# Substitutions in a minibinder against an F420-dependent oxidoreductase

The target is a TIGR03618 family F420-dependent PPOX class oxidoreductase from a Chloroflexota bacterium.

Target sequence: MQTDLRPEDLADLLEQPLIGVLATRRADDTILLSPVWWEWRDGGFNVWAEAEDNGKVRHIRRDSRVSFVMANQDWPYKGLEIRADATVSTTDFYGVLRRTADRFLGTEEAEAMVASHAEGVVIRIQPGHVRGWSYEDEV

Starting binder, 92 residues: MDFKKAIEAGKAIVFELAGGIFALVEFDKEENWYYLFFGKDEEVTHAEAFPTAEEAQKYLNENYKILSAEEVDISKLPKAPWKVLLKKLAEN

The target site centres on a basic helical patch (R58, H59, R61, R62), together with strand residue R26 and loop residues including A27, D28, E52, N54 and E119. The binder meets it mainly with its strands and loops.

The structures and binding effects described here, however plausible, are predictions rather than measurements. Each step modifies the reference, meaning the best design so far. Substitutions always belong to the binder, and target residues are labelled as such.

## 1. E31→D

Binder loop residue E31 rests against target R26 and H59, hydrogen-bonding to target H59 and the A27 backbone. Seemingly, the variant's predicted affinity is lower than the reference's. No reliable bound arrangement emerges, so the cause is unclear; the shorter acid may reach less well in this setting.

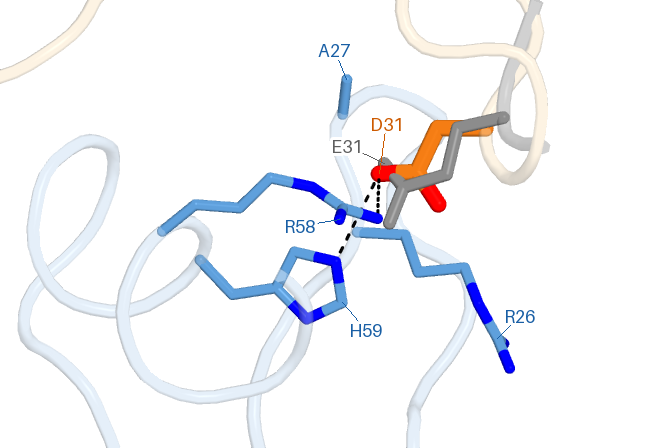
E31→D near target R26, A27, R58 and H59, with the old side chain gray, the new one orange and target residues blue. Dashes in these pictures mark polar contacts in a single prediction; a bond that most other predictions lack is treated as absent in the text.

## 2. F37→D

F37, on binder strand 3, lies against target R58. In the variant, the modelled interaction is strengthened, and it becomes the reference. D37 forms a salt bridge with target R58, suggesting that an opposite charge suits this arginine better than an aromatic face.

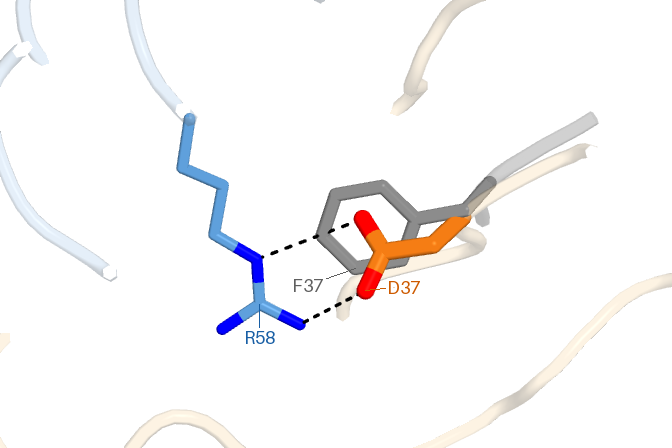
F37→D beside target R58.

## 3. V44→R + H46→K + E70→Q

On binder strand 4, V44 contacts target R61 and H46 grazes it; E70, on strand 5, has no steady target partner. My guess from the modelling is that the trio strengthens binding, and all three carry forward.

R44 keeps the target R61 contact and gains a salt bridge to target E52. That may outweigh its nearness to the positive target R58 and R61 and the loss of binder K83's bridge to target E119, though no substitution is tested alone.

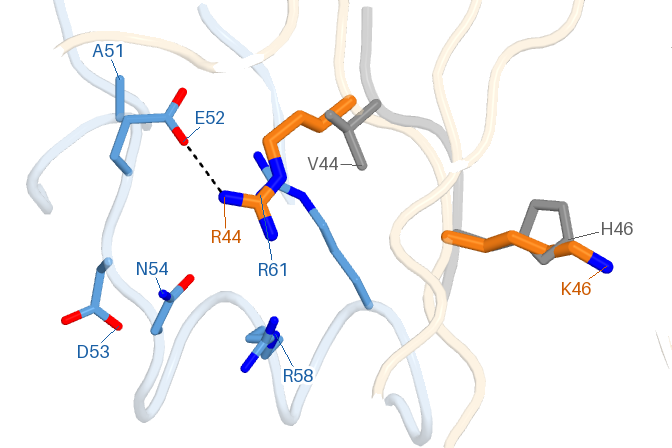
V44→R + H46→K near target E52, N54, R58 and R61.

## 4. E31→W

Binder E31 still touches target R26 and hydrogen-bonds to target A27 and H59. For this binder, E31→W is predicted to hinder binding severely. No convincing complex forms, perhaps because the bulky indole cannot accept hydrogen bonds as a carboxylate does.

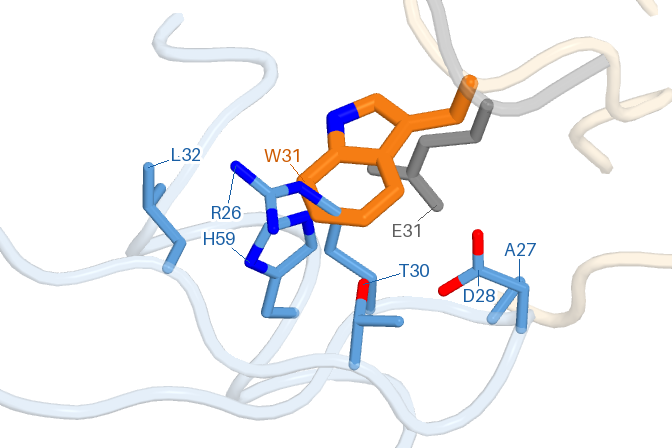
E31→W, overlaid on the earlier design's pose, near target R26, A27 and H59.

## 5. E31→M

Methionine replaces the same binder glutamate, the partner of target R26, A27 and H59. The likely effect, as computed, is that binding gets much weaker. The binder's placement is uncertain. Methionine is flexible and similar in length to glutamate, which points to lost polar chemistry more than size.

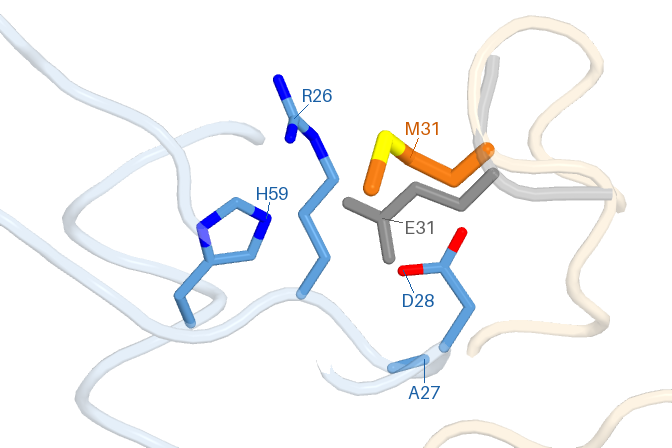
E31→M, overlaid on the earlier design's pose, near target R26, A27 and H59.

## 6. E31→W + A47→E + A80→K

Besides the hydrogen-bonding E31, this changes binder A47, which nestles against target R61 and R62 and shares a backbone hydrogen bond with the former. Binder loop residue A80 skims target E52. After these substitutions, predicted affinity is far lower, with no dependable pose. E31→W was damaging alone, so little can be learned about its companions.

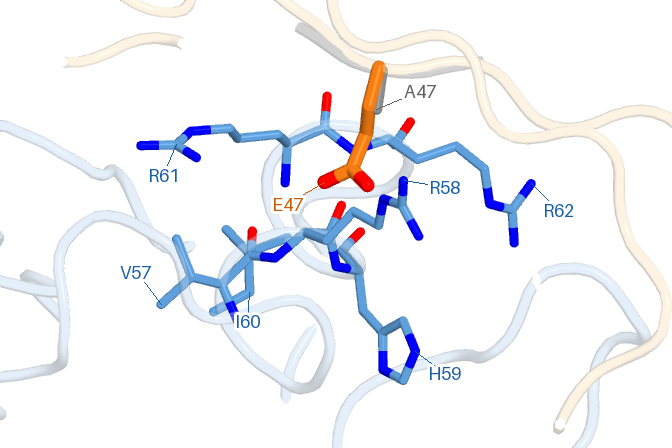
A47→E, overlaid on the earlier design's pose, near target R58, R61 and R62.

## 7. D28→S + E31→R + A80→G

Binder D28, on strand 2, forms a salt bridge with target R58; E31 sits by target R26 and H59, and A80 brushes target E52. Seemingly, this variant's computed affinity is far below the reference's. Its contacts cannot be assigned, but removing two acids and adding an arginine plausibly works against a basic site.

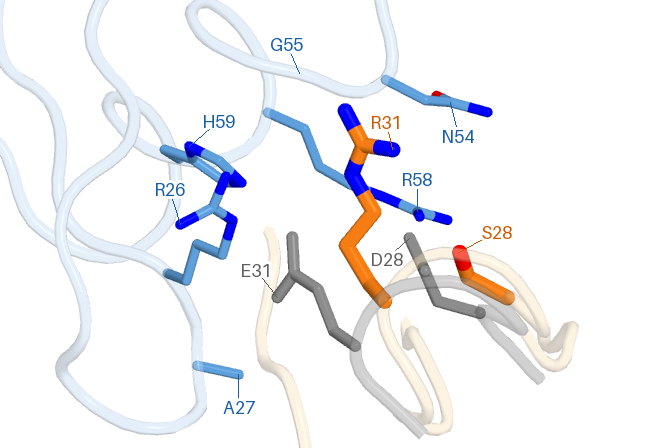
E31→R + D28→S, overlaid on the earlier design's pose, near target R26, R58 and H59.

## 8. E31→D

This substitution returns in a binder now carrying D37 and R44, where E31 contacts target R26, A27 and H59. In the variant, the predicted interaction is roughly preserved, and the reference stays. D31 keeps both hydrogen bonds, leans on target A27 and forms a salt bridge with target R26. The contrast with step 1 suggests that tolerance for the shorter acid depends on the rest of the binder.

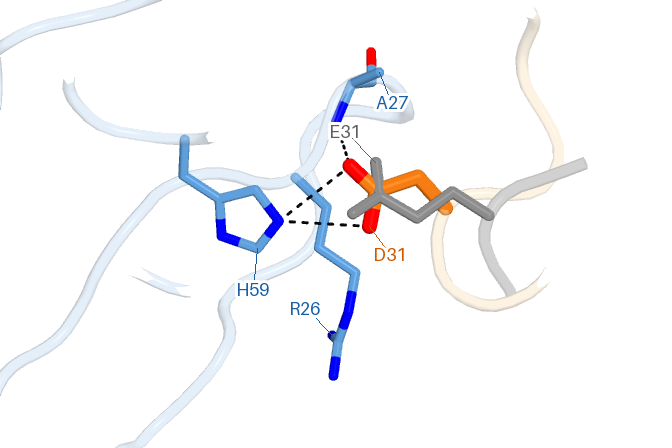
E31→D beside target R26, A27 and H59.

## 9. W33→A

W33, on binder strand 3, covers target A27 and D28. My guess, going by the prediction, is that W33→A strengthens binding, and it joins the reference. A33 only grazes target A27, so the contacts do not explain the gain. The large ring may have kept neighbouring residues from settling.

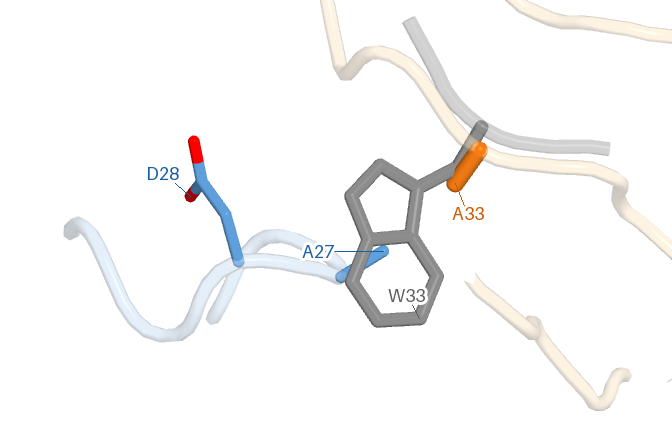
W33→A beside target A27 and D28.

## 10. K46→D + A47→H + A80→Y

Binder K46 and A80 lightly touch target R61 and E52, respectively, while A47 makes its backbone hydrogen bond to target R61. For this binder, the combination is expected to hinder binding greatly. No trustworthy pose results. Histidine could crowd the close backbone approach at position 47, although either companion might be responsible.

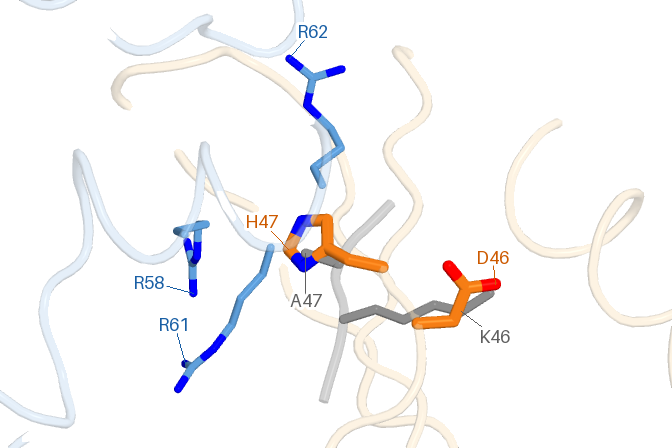
A47→H + K46→D near target R58, R61 and R62.

## 11. D37→Y

Binder D37 pairs its charge with target R58. The likely effect of tyrosine is that modelled binding gets much weaker. Y37 lies against target R58 and hydrogen-bonds to it, while that arginine loses binder E26 as a salt-bridge partner and gains E31. As with the original phenylalanine, a neutral ring appears to serve less well than an acid.

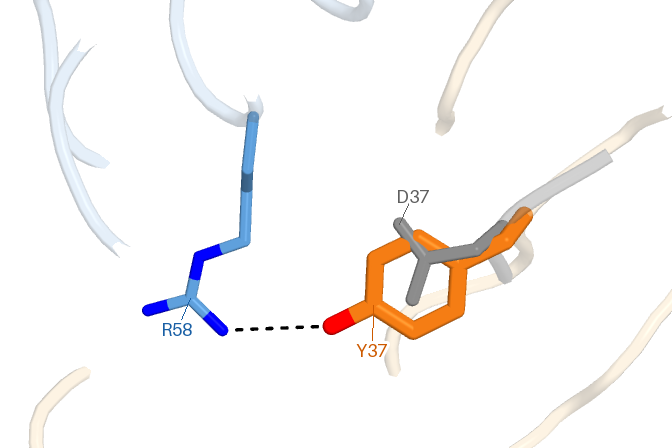
D37→Y beside target R58.

## 12. A18→S + K46→Y + E48→I

Binder loop residue A18 has no lasting target contact; K46 and E48 just reach target R61 and R62, respectively. After these substitutions, computed affinity is far lower. The new residues are just as peripheral, so contacts offer no explanation. Losing a negative charge near the target's arginines may contribute.

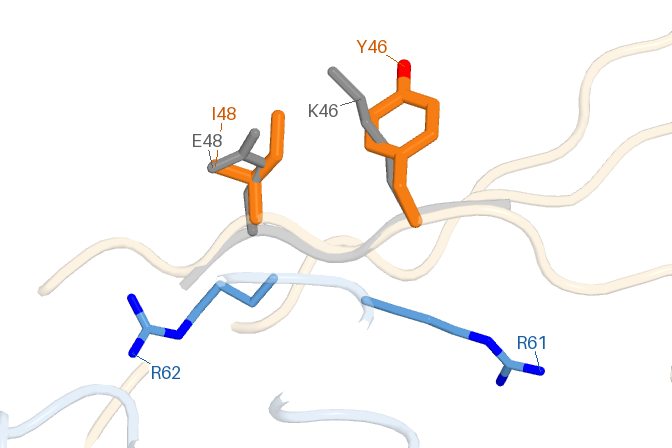
K46→Y + E48→I near target R61 and R62.

## 13. E26→F + E48→Q + A49→V

E26, on binder strand 2, forms a salt bridge with target R58. Binder E48 and A49 skim target R62, and A49 also skims target A27. Seemingly, the variant's predicted affinity is much lower than the reference's. It finds no reliable docking arrangement. Removing two acids is a plausible cause, though added bulk could matter too.

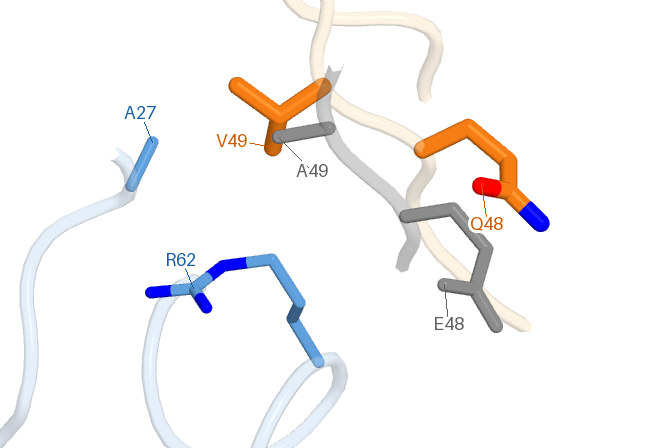
A49→V + E48→Q near target A27 and R62.

## 14. F15→L + E31→D + L36→I

Binder F15 and L36, on strands 1 and 3, make no steady target contact; E31 engages target R26, A27 and H59. In this variant, the computed interaction is strengthened, and all three substitutions enter the reference.

D31 retains the hydrogen bonds and adds packing against target A27, while binder Y35 now reaches target R62. Since E31→D alone gave no gain earlier, the hydrophobic changes may help by adjusting the sheet, but the credit cannot be divided.

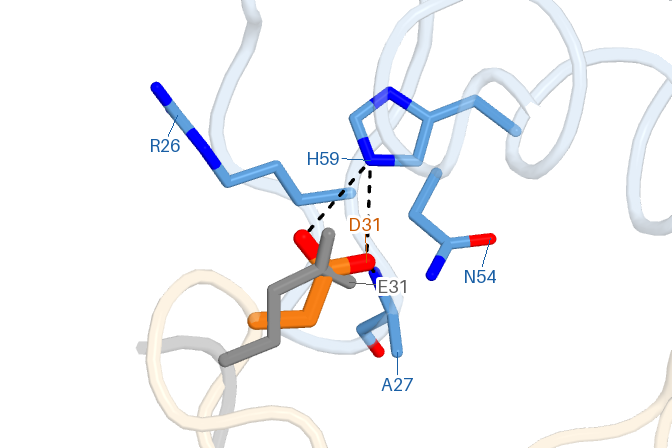
E31→D near target R26, A27, N54 and H59.

## 15. A33→S + Y35→I + K46→Q

Y35, on binder strand 3, spans target A27, R58 and R62. Binder A33 and K46 graze target A27 and R61, respectively. My guess from the computed result is that this set weakens binding sharply. I35 reaches only target R58, while S33 and Q46 remain marginal. Lost aromatic coverage is the most visible candidate cause.

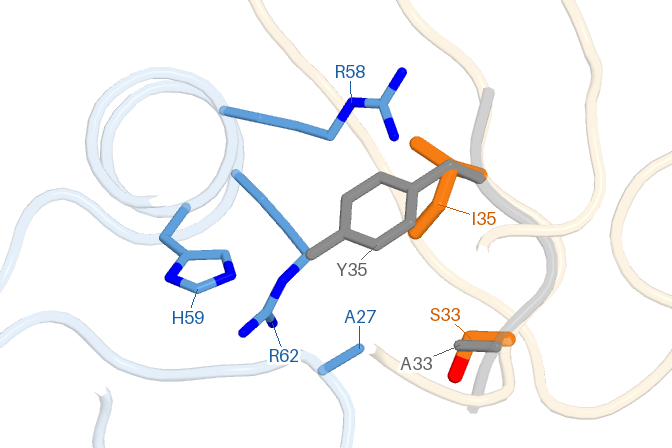
Y35→I + A33→S near target A27, R58, H59 and R62.

## 16. D28→H

Binder D28 is one of three acids paired with target R58. For this binder, D28→H is predicted to hinder binding badly. H28 touches the arginine without a salt bridge. Target R58 also loses binder E26 and pairs instead with E30 and D31, while binder E30 gives up its bridge to target R26. The aspartate at position 28 thus seems to organise a wider charge network.

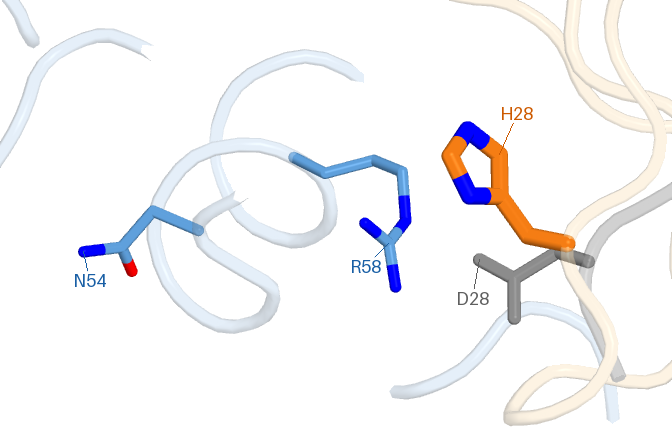
D28→H beside target N54 and R58.

## 17. K5→E + R44→Y + T45→K

Binder R44 bridges to target E52, hydrogen-bonds to target N54 and contacts target R61, which binder T45 brushes. K5, in the binder's first helix, has no steady target partner. The likely effect is that predicted binding gets weaker.

Y44 lies against target R61 with a backbone hydrogen bond, but loses the links to target E52 and N54. That loss may matter, as may placing binder K45's positive charge near target R61.

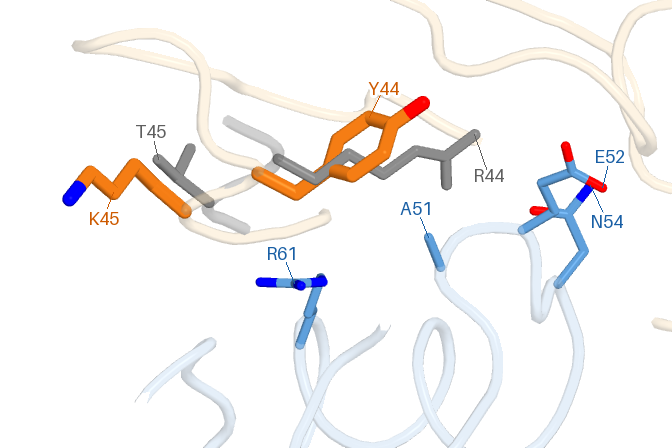
R44→Y + T45→K near target E52, N54 and R61.

## 18. D28→N + Y35→W + D37→Y

Binder D28 and D37 both bridge to target R58, and Y35 covers target A27, R58 and R62. After these substitutions, expected affinity is far lower. N28 hydrogen-bonds to target R58, Y37 rests against it, and W35 adds contact with target H59. The salt bridges rearrange much as in step 16. Extra packing apparently cannot make up for two lost charges.

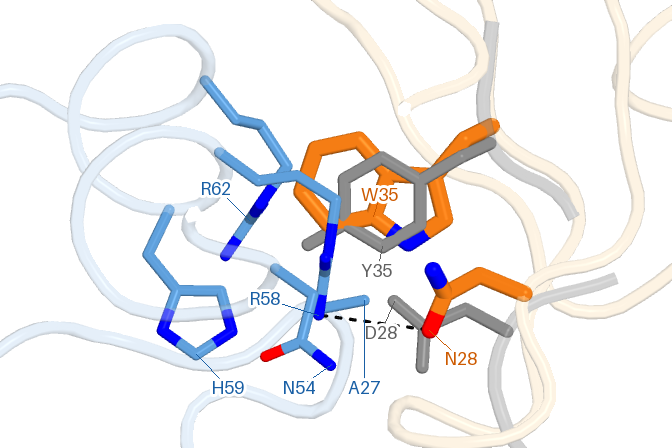
Y35→W + D28→N near target A27, R58, H59 and R62.

## 19. D37→G

Glycine removes the binder side chain that bridges from strand 3 to target R58. Seemingly, the variant's modelled affinity is lower than the reference's. G37 has no steady target contact, binder D31 loses its packing against target A27, and R44 loses its hydrogen bond to target N54. The missing charge probably matters, and glycine may also loosen the strand.

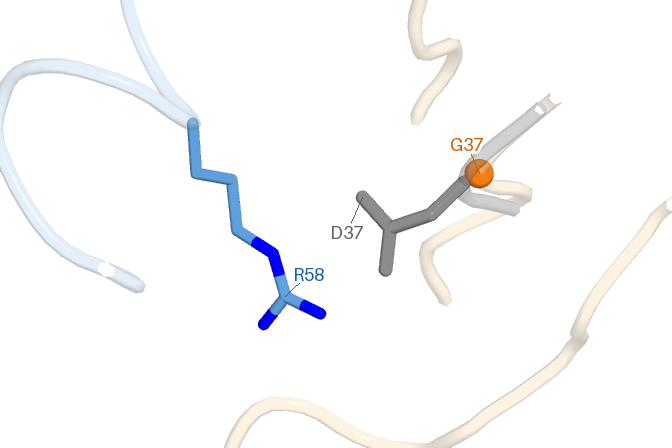
D37→G beside target R58.

## The resulting design and what the target wants

The best design comes from step 14 and is predicted to bind far better than the start. It carries F15→L + E31→D + W33→A + L36→I + F37→D + V44→R + H46→K + E70→Q.

Final sequence: MDFKKAIEAGKAIVLELAGGIFALVEFDKEDNAYYIDFGKDEERTKAEAFPTAEEAQKYLNENYKILSAQEVDISKLPKAPWKVLLKKLAEN

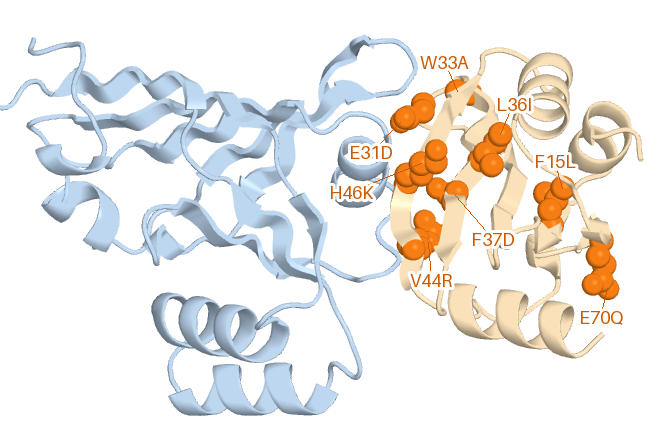
The final complex, with the target pale blue, the binder pale orange and side chains that differ from the start as orange spheres.

The predictions favor acids at binder positions 26, 28 and 37, gathered around target R58; single substitutions support this at 28 and 37. They also favor an acid at 31 to hydrogen-bond with target H59 and the A27 backbone, with the choice of aspartate or glutamate depending on context. At 33, alanine is preferred to tryptophan.

Combined substitutions give more tentative support to tyrosine at 35 for broad packing, arginine at 44 to reach target E52 and N54, and a small residue at 47 where the backbones meet. Binder E30 and K83 add modelled salt bridges to target R26 and E119, respectively, but neither was varied.

The predictions argue against neutralising the acid cluster, putting hydrophobic residues at 31, or trading salt bridges for aromatic bulk, and probably against enlarging position 47.